Mutating a minibinder against a DUF6922 domain-containing protein

The target was a DUF6922 domain-containing protein from unclassified Deltaproteobacteria, possibly a single domain of it. Its site combined a helical surface, bearing aromatic and charged side chains, with a neighbouring hydrophobic patch that included strand residues.

Target sequence: MAILMKTIKNRKYAYLVSRGAKGKIVHTYLGPAQHPKVVSLMALQKESGEIPKHLYWLFWDTNPQKIELYAFSKYIIERILELGNAASLKWLQMVFPTKKIIEVLYTSRTLSEKSKIFWKIWFGVK

The starting binder had 64 residues and three helices: DEDEKKFKKLKKIMKELMNIKRNSSDKDFPPKKVKELVKEFKKIAKSLSPFAAFTFAQIFFPLQ

Backbone model:
């Protein structure tokens, strides 16, 4: 899903570009670009590529500035699923595909049984 | 306004889910209560307006 900006008479308007039930591309009007809700959405989309500072507490045993997301994806996912909070879950789902998170959930040797059961319920898998 | 009320409910449910996970042991983990809370969370999330749903769908959609 992505945000499309249209300029009409020197004003910018935001649309959500999403995939509908049959794979059809759907544009849903969100509002003018300066609307606080639109500004907040654009800020959320820019949070990628690095571990945010507000999540550094989860990675006390490493240097989080040196963690490369794709090379350490299993480590990051396991740490958040075991010890994370709502904010860390929000970020995790923004940067990793749900299929990747579920793959780690099924293959992890380090997650506790409660974490495995909890996240299987959350993601709606066996 | 209506979306704001739904966000407050979603935040409260998420807080309760995180408390259960943090405070339960493997022996005492209550899967029935967690299932009920997740069902309610997803029901409310599905009822969000498109703007609000975009914020949570990036984070909380169950399947891609």
């Amino acid at each position: 899903m992505a945000i499309l900006m249209k300029t009409i008479k020197n004003r910018k308007y935001a649309y959500l570009v999403s995939r509908g039930a049959k794979g059809k591309i759907v544009h849903t009007y969100l509002g003018p670009a300066q609307h606080p809700k639109v500004v907040s959405l654009m800020a959320l989309q820019k949070e990628s590529g690095e571990i945010p500072k507000h999540l550094y507490w989860l990675f006390w045993d490493t240097n989080p500035q040196k963690i490369e997301l794709y090379a350490f994806s299993k480590y990051i996912i396991e740490r958040i699923l075991e010890l994370g909070n709502a904010a860390s879950l929000k970020w995790l789902q923004m940067v990793f595909p749900t299929k990747k998170i579920i793959e780690v959930l099924y293959t992890s040797r380090t997650l506790s049984e409660k974490s495995k059961i909890f996240w299987k319920i959350w993601f709606g898998v066996k | 306004d209506e979306d704001e009320k739904k966000f407050k409910k979603l935040k409260k449910i998420m807080k309760e889910l995180m408390n259960i996970k943090r405070n339960s042991s493997d022996k005492d983990f209550p899967p029935k209560k967690v299932k009920e809370l997740v069902k309610e969370f997803k029901k409310i999330a599905k009822s969000l307006s498109p703007f609000a749903a975009f914020t949570f769908a990036q984070i909380f959609f169950p399947l891609q």

The binder's first two helices gathered around target Phe118, Ile121 and Trp122, while its third reached target Leu16, Leu30 and Lys90. All structures and outcomes described here came from computational predictions of the interface, not from measurement. Each variant was made from the best design so far and compared with it.

The model suggested that arginine in place of Lys5 did not affect recognition of the target. Neither side chain at this first-helix position made steady contact, and the starting design was retained.

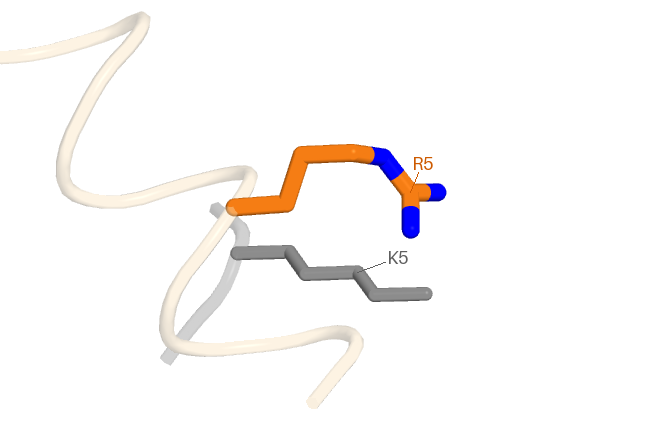
Arginine in place of Lys5, with the old side chain gray and the new orange; target residues, blue in close-ups, are too distant to appear. Here and below, any dashes link polar atoms that lie close in one sampled model; the text goes by what most predictions agree on, which may be fewer bonds.

Isoleucine in place of Ala57 had no appreciable effect on predicted binding. Like alanine, it found no steady partner from the third helix, although binder Pro62 gained contact with target Phe123.

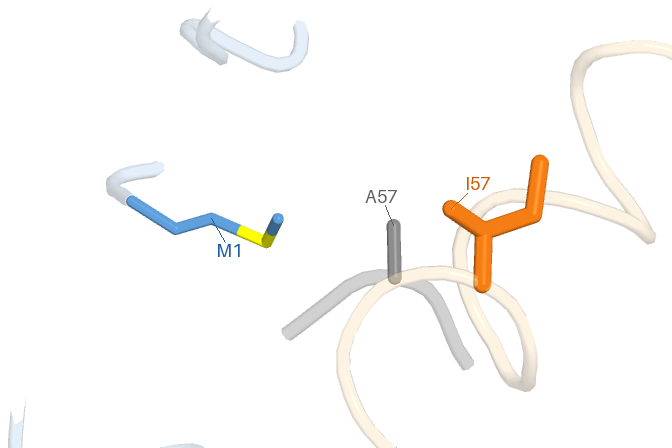
Isoleucine in place of Ala57, with target Met1.

When it came to proline in place of Ile59, predicted binding stayed where it was. Both residues lay against target Lys90, and binder Phe51 newly reached target His35. This third-helix position apparently needed neither a branched side chain nor a backbone NH.

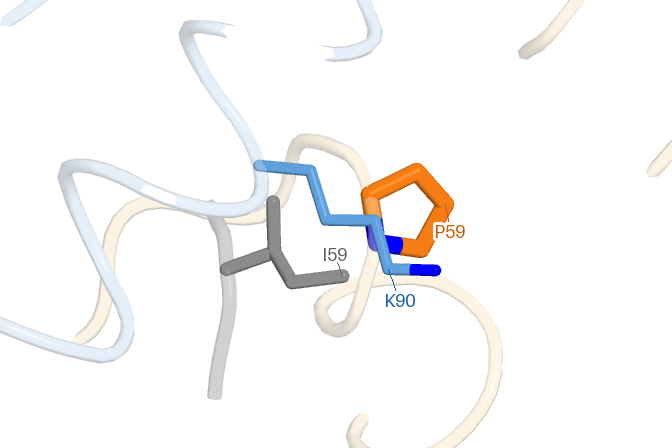
Proline in place of Ile59, with target Lys90.

What phenylalanine in place of Leu17 did was leave modelled binding much as it was. The ring kept this first-helix position against target Phe118 and Trp122 and added Trp119. However, binder Met18 exchanged target Phe118 for Trp119, and binder Asp26 lost target Glu113 and Lys114, so gains and losses may have cancelled.

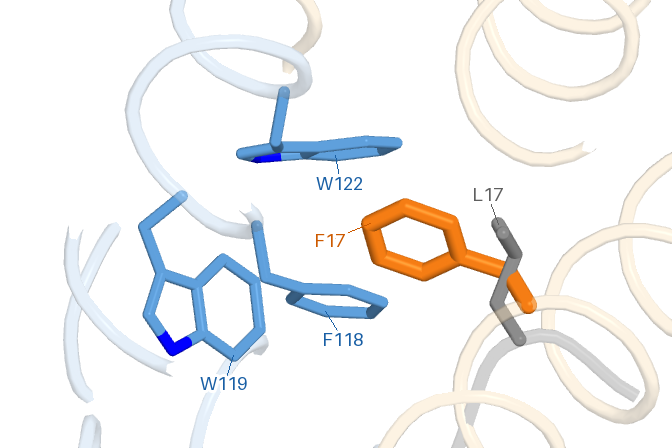
Phenylalanine in place of Leu17, with target Phe118, Trp119 and Trp122.

The computed verdict on arginine in place of Lys35 was unchanged binding. Both long side chains rested on target Ile121 from the second helix, presumably through their hydrocarbon stems.

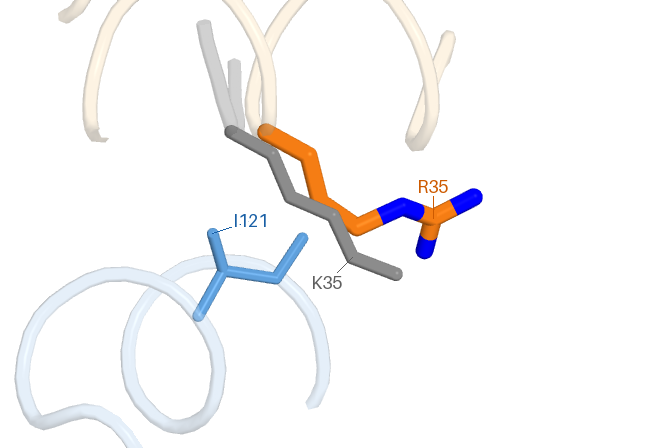
Arginine in place of Lys35, with target Ile121.

Introducing tryptophan in place of Gln58 gave no real shift in predicted binding. Glutamine had grazed target Met94 from the third helix, whereas tryptophan lay against target Met1. None of the mutations up to this point was carried forward.

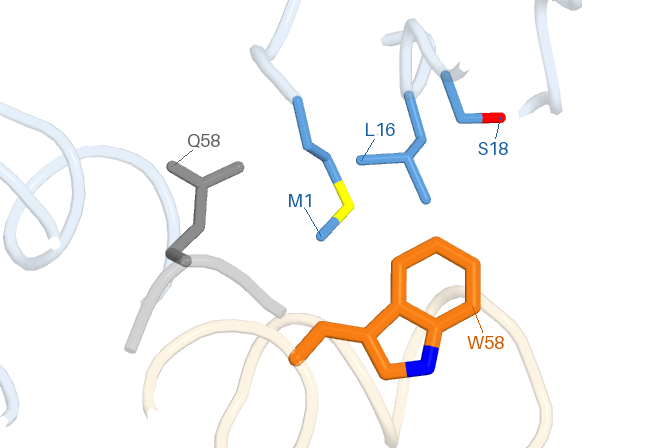
Tryptophan in place of Gln58, with target Met1, Leu16 and Ser18.

The model suggested that serine in place of Ala57 enhanced recognition of the target. Alanine had made no steady contact, and serine only brushed target Lys90. Nearby, however, the backbones of binder Gln58 and Ile59 formed hydrogen bonds to that lysine, and binder Pro62 settled against it. Since isoleucine had not helped, a small polar residue may have let the helix end present its carbonyls to the lysine's amino group. This became the best design so far.

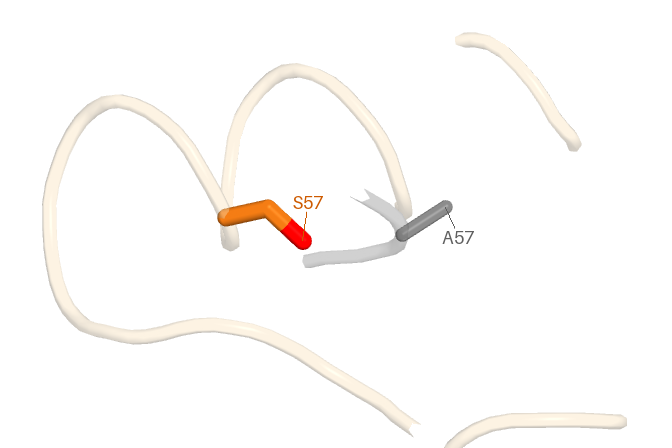
Serine in place of Ala57, with no target residue near enough to draw.

Isoleucine in place of Phe54 was neutral for predicted binding. The third-helix ring had covered target Met1, Ile3, Leu16 and Leu41. Isoleucine reached only Leu16 and Leu30, while binder Phe61 gained target Lys90. The patch evidently tolerated a smaller hydrophobic residue.

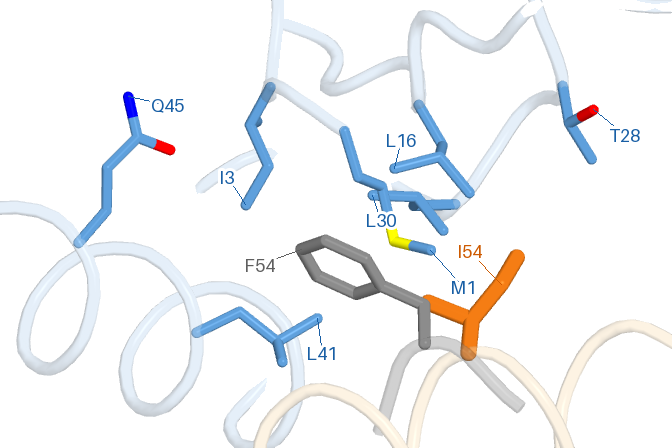
Isoleucine in place of Phe54, with target residues including Leu16, Leu30 and Leu41.

As for glycine in place of Ala52, modelled binding held about level. This third-helix position had no steady partner in either form. Binder Ile59 lost its hydrogen bond to target Lys90, and binder Pro62 left target Lys90 and Gln93, but binder Phe61 gained target Gln93 and Trp122, perhaps compensating.

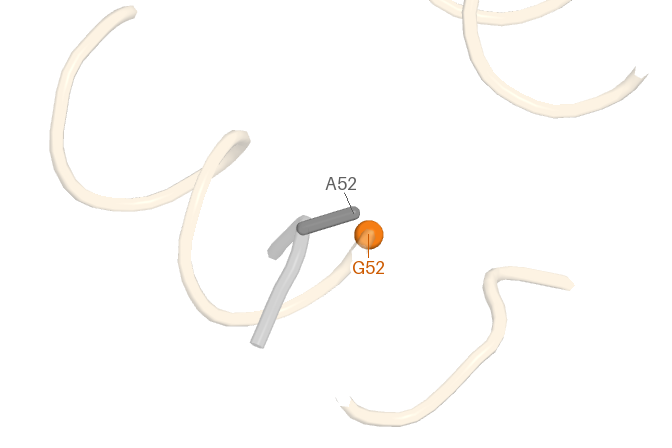
Glycine in place of Ala52, with no target residue near enough to draw.

Tyrosine in place of Phe61 left predicted binding as it was. In the binder's tail, phenylalanine had only skimmed target Ala86 and Lys90, and tyrosine held no steady contact. Neither ring appeared to contribute much.

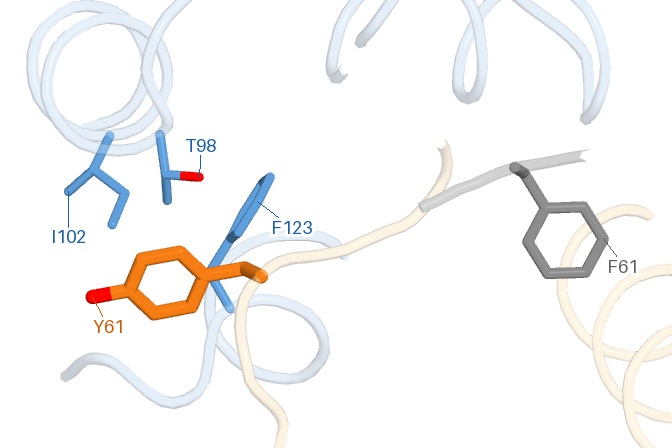
Tyrosine in place of Phe61, with target Thr98, Ile102 and Phe123.

The computed verdict on alanine in place of Pro62 was reduced binding. Proline had nestled against target Leu89, Lys90 and Gln93. Alanine met Trp122 instead, and binder Ile59 lost its hydrogen bond to target Lys90. Proline's ring probably provided both packing surface and a backbone restraint that positioned the tail, and it was retained.

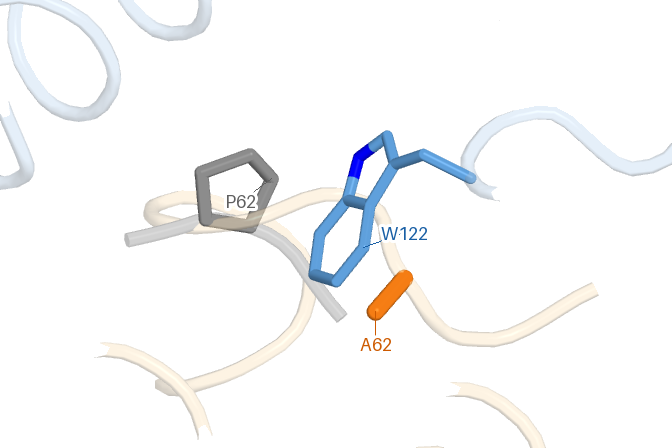
Alanine in place of Pro62, with target Trp122.

Introducing valine in place of Met18 brought a large decline in predicted binding. Methionine had extended from the first helix to target Asn85, Phe118 and Trp119, whereas valine made no steady contact. The hydrogen bond from binder Ile59 to target Lys90 also disappeared. Short and branched, valine was probably unable to fill the space that flexible methionine occupied beside the aromatic rings, and it was not adopted.

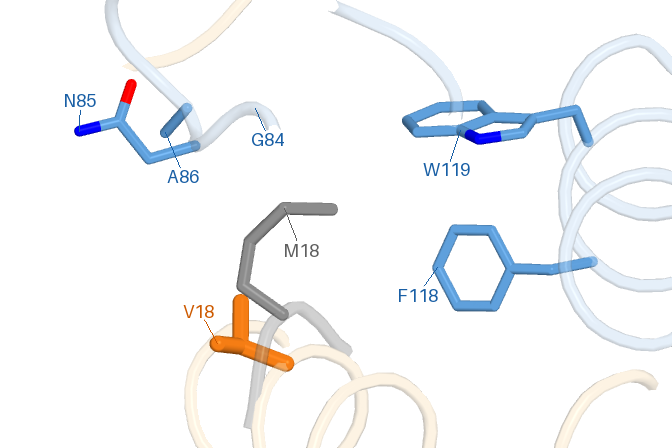
Valine in place of Met18, with target residues including Asn85, Phe118 and Trp119.

The model suggested that tyrosine in place of Phe54 made little difference to recognition. It kept phenylalanine's partners, added target Leu30 and formed a hydrogen bond to target Gln45. These extra contacts brought no evident benefit, and Ser57 remained the only mutation carried forward.

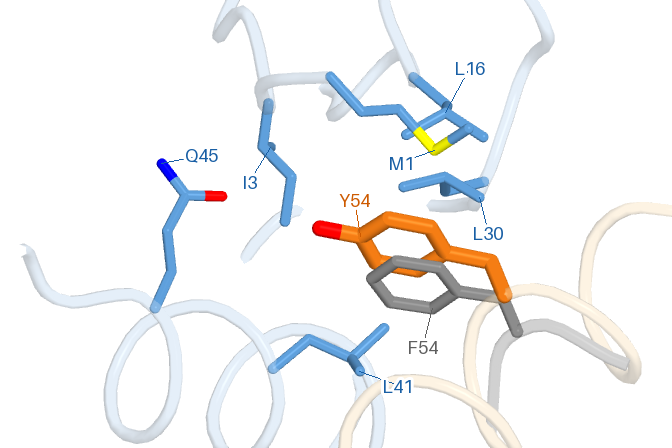
Tyrosine in place of Phe54, with target residues including Leu30, Leu41 and Gln45.

Glycine in place of Phe61 was favorable for predicted binding. Like the ring before it, glycine made only glancing contacts, now with target Lys90, Gln93 and Met94, but its neighbours rearranged. The backbone of binder Phe60 formed a hydrogen bond to target Gln93, binder Gln64 formed one to target Thr98, and binder Pro62 moved from target Lys90 to Met94. Binder Ile59 gave up its bond to target Lys90. Glycine's small size and backbone freedom may have allowed a tail conformation that neither aromatic residue favored. This variant, carrying Ser57 and Gly61, became the best design so far.

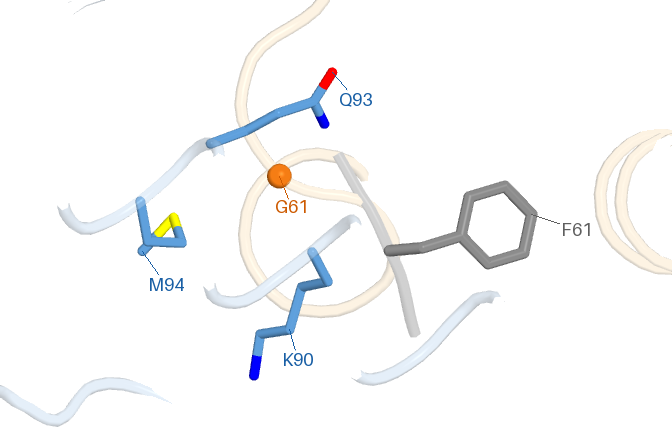
Glycine in place of Phe61, with target Lys90, Gln93 and Met94.

When it came to alanine in place of Arg22, predicted binding stayed about the same. Both residues, at the end of the first helix, lay just at the fringe of target Lys114, suggesting that the charge mattered little.

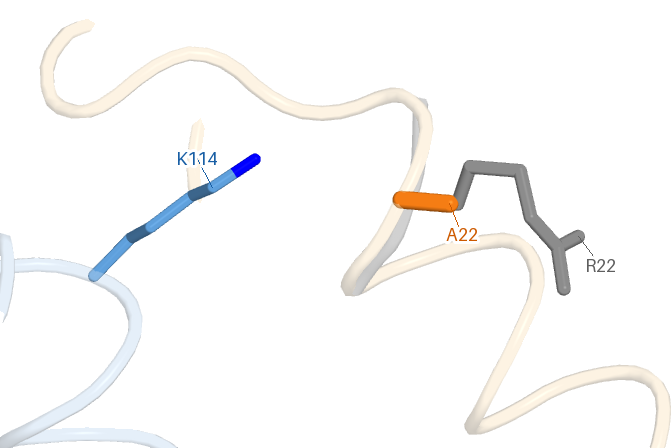
Alanine in place of Arg22, with target Lys114.

What arginine in place of Lys42 did was leave modelled binding essentially unaltered. From the second helix, either residue donated a hydrogen bond to the backbone of target Trp122.

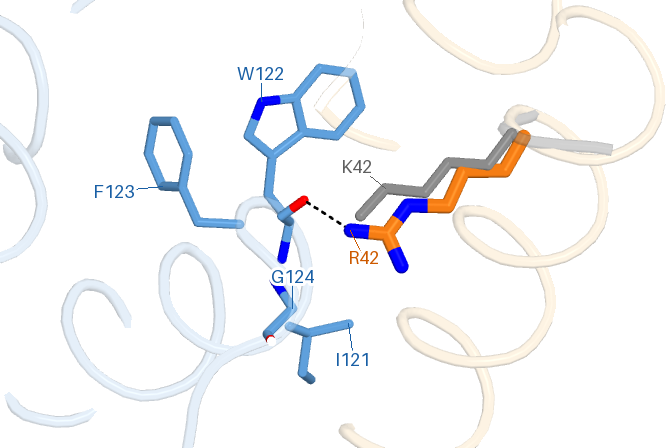
Arginine in place of Lys42, with target Ile121, Trp122, Phe123 and Gly124.

The computed verdict on phenylalanine in place of Val34 was weaker binding. Both residues met target Phe118 and Ile121 from the second helix. Binder Pro30 gained target Ile117 and Ile121, and binder Phe54 gained target Gln45, but binder Leu17 lost target Phe118 and binder Asp26 lost target Glu113 and Lys114. The ring may have crowded an already filled space, although Asp26 had lost the same contacts without penalty in the Phe17 variant. Valine was kept.

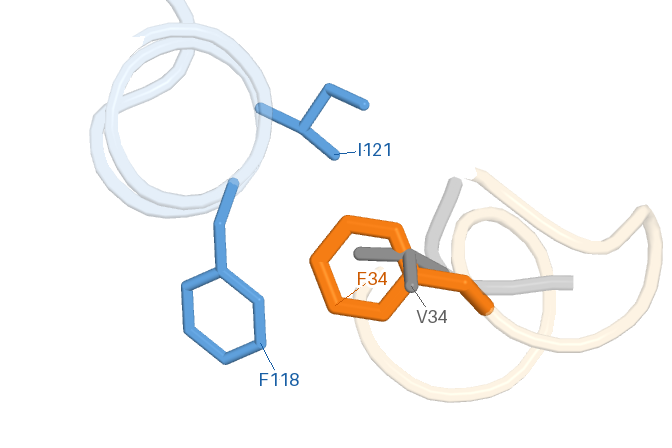
Phenylalanine in place of Val34, with target Phe118 and Ile121.

Introducing phenylalanine in place of Met14 produced a decline in predicted binding. The first-helix ring preserved contact with target Ala86 and Trp122 and added Leu89. However, binder Met18 lost target Asn85 and Ala86 while gaining Trp119, and binder Pro62 lost target Met94. The rigid ring probably displaced neighbours that methionine had accommodated, and it was not carried forward.

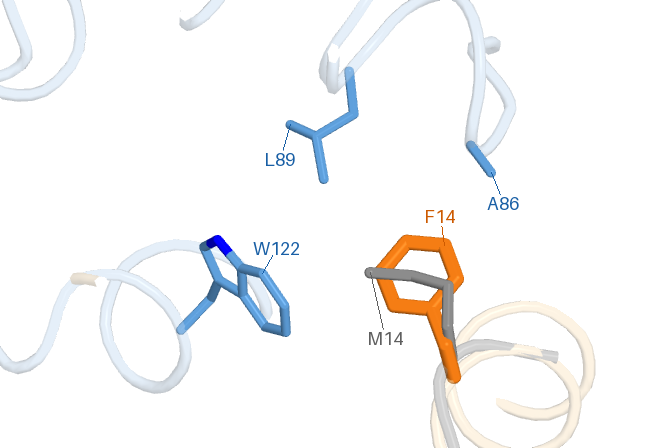
Phenylalanine in place of Met14, with target Ala86, Leu89 and Trp122.

The best design overall therefore carried serine in place of Ala57 and glycine in place of Phe61. It was predicted to bind far better than the starting design, with a confidently modelled interface.

Final sequence: DEDEKKFKKLKKIMKELMNIKRNSSDKDFPPKKVKELVKEFKKIAKSLSPFAAFTFSQIFGPLQ

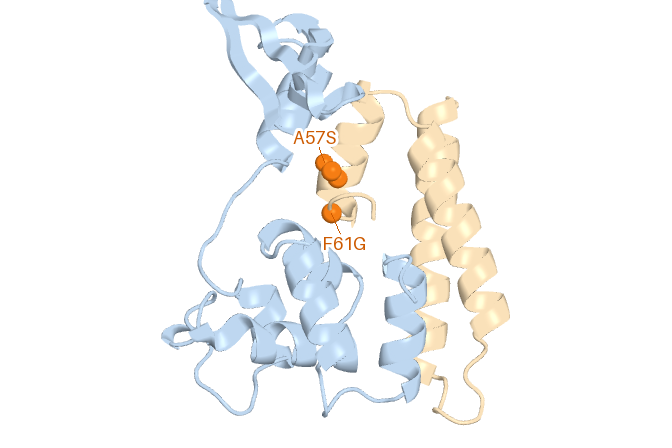
The final complex, with the target pale blue, the binder pale orange and the changed side chains as orange spheres.

Overall, the predictions favored a closely fitted hydrophobic surface around target Phe118, Ile121 and Trp122, supplied by binder Met14, Leu17, Met18, Phe29, Val34, Val38 and Phe41. They preferred flexible methionine at binder positions 14 and 18 and compact valine at 34. Hydrogen bonds bordered this core: binder Lys21, which was never varied, reached target Leu81, Glu82, Lys114 and Ser115, while lysine or arginine at binder position 42 engaged the backbone of target Trp122. The target's patch around Leu16 accepted phenylalanine, tyrosine or isoleucine at binder position 54.

Near the binder's C terminus, the predictions favored small polar serine at 57, glycine at 61 and proline at 62, which together accompanied hydrogen bonding to target Lys90, Gln93 and Thr98. The changes they argued against were shortening Met18 to a branched residue, placing a bulky ring at 14 or 34, and giving up Pro62.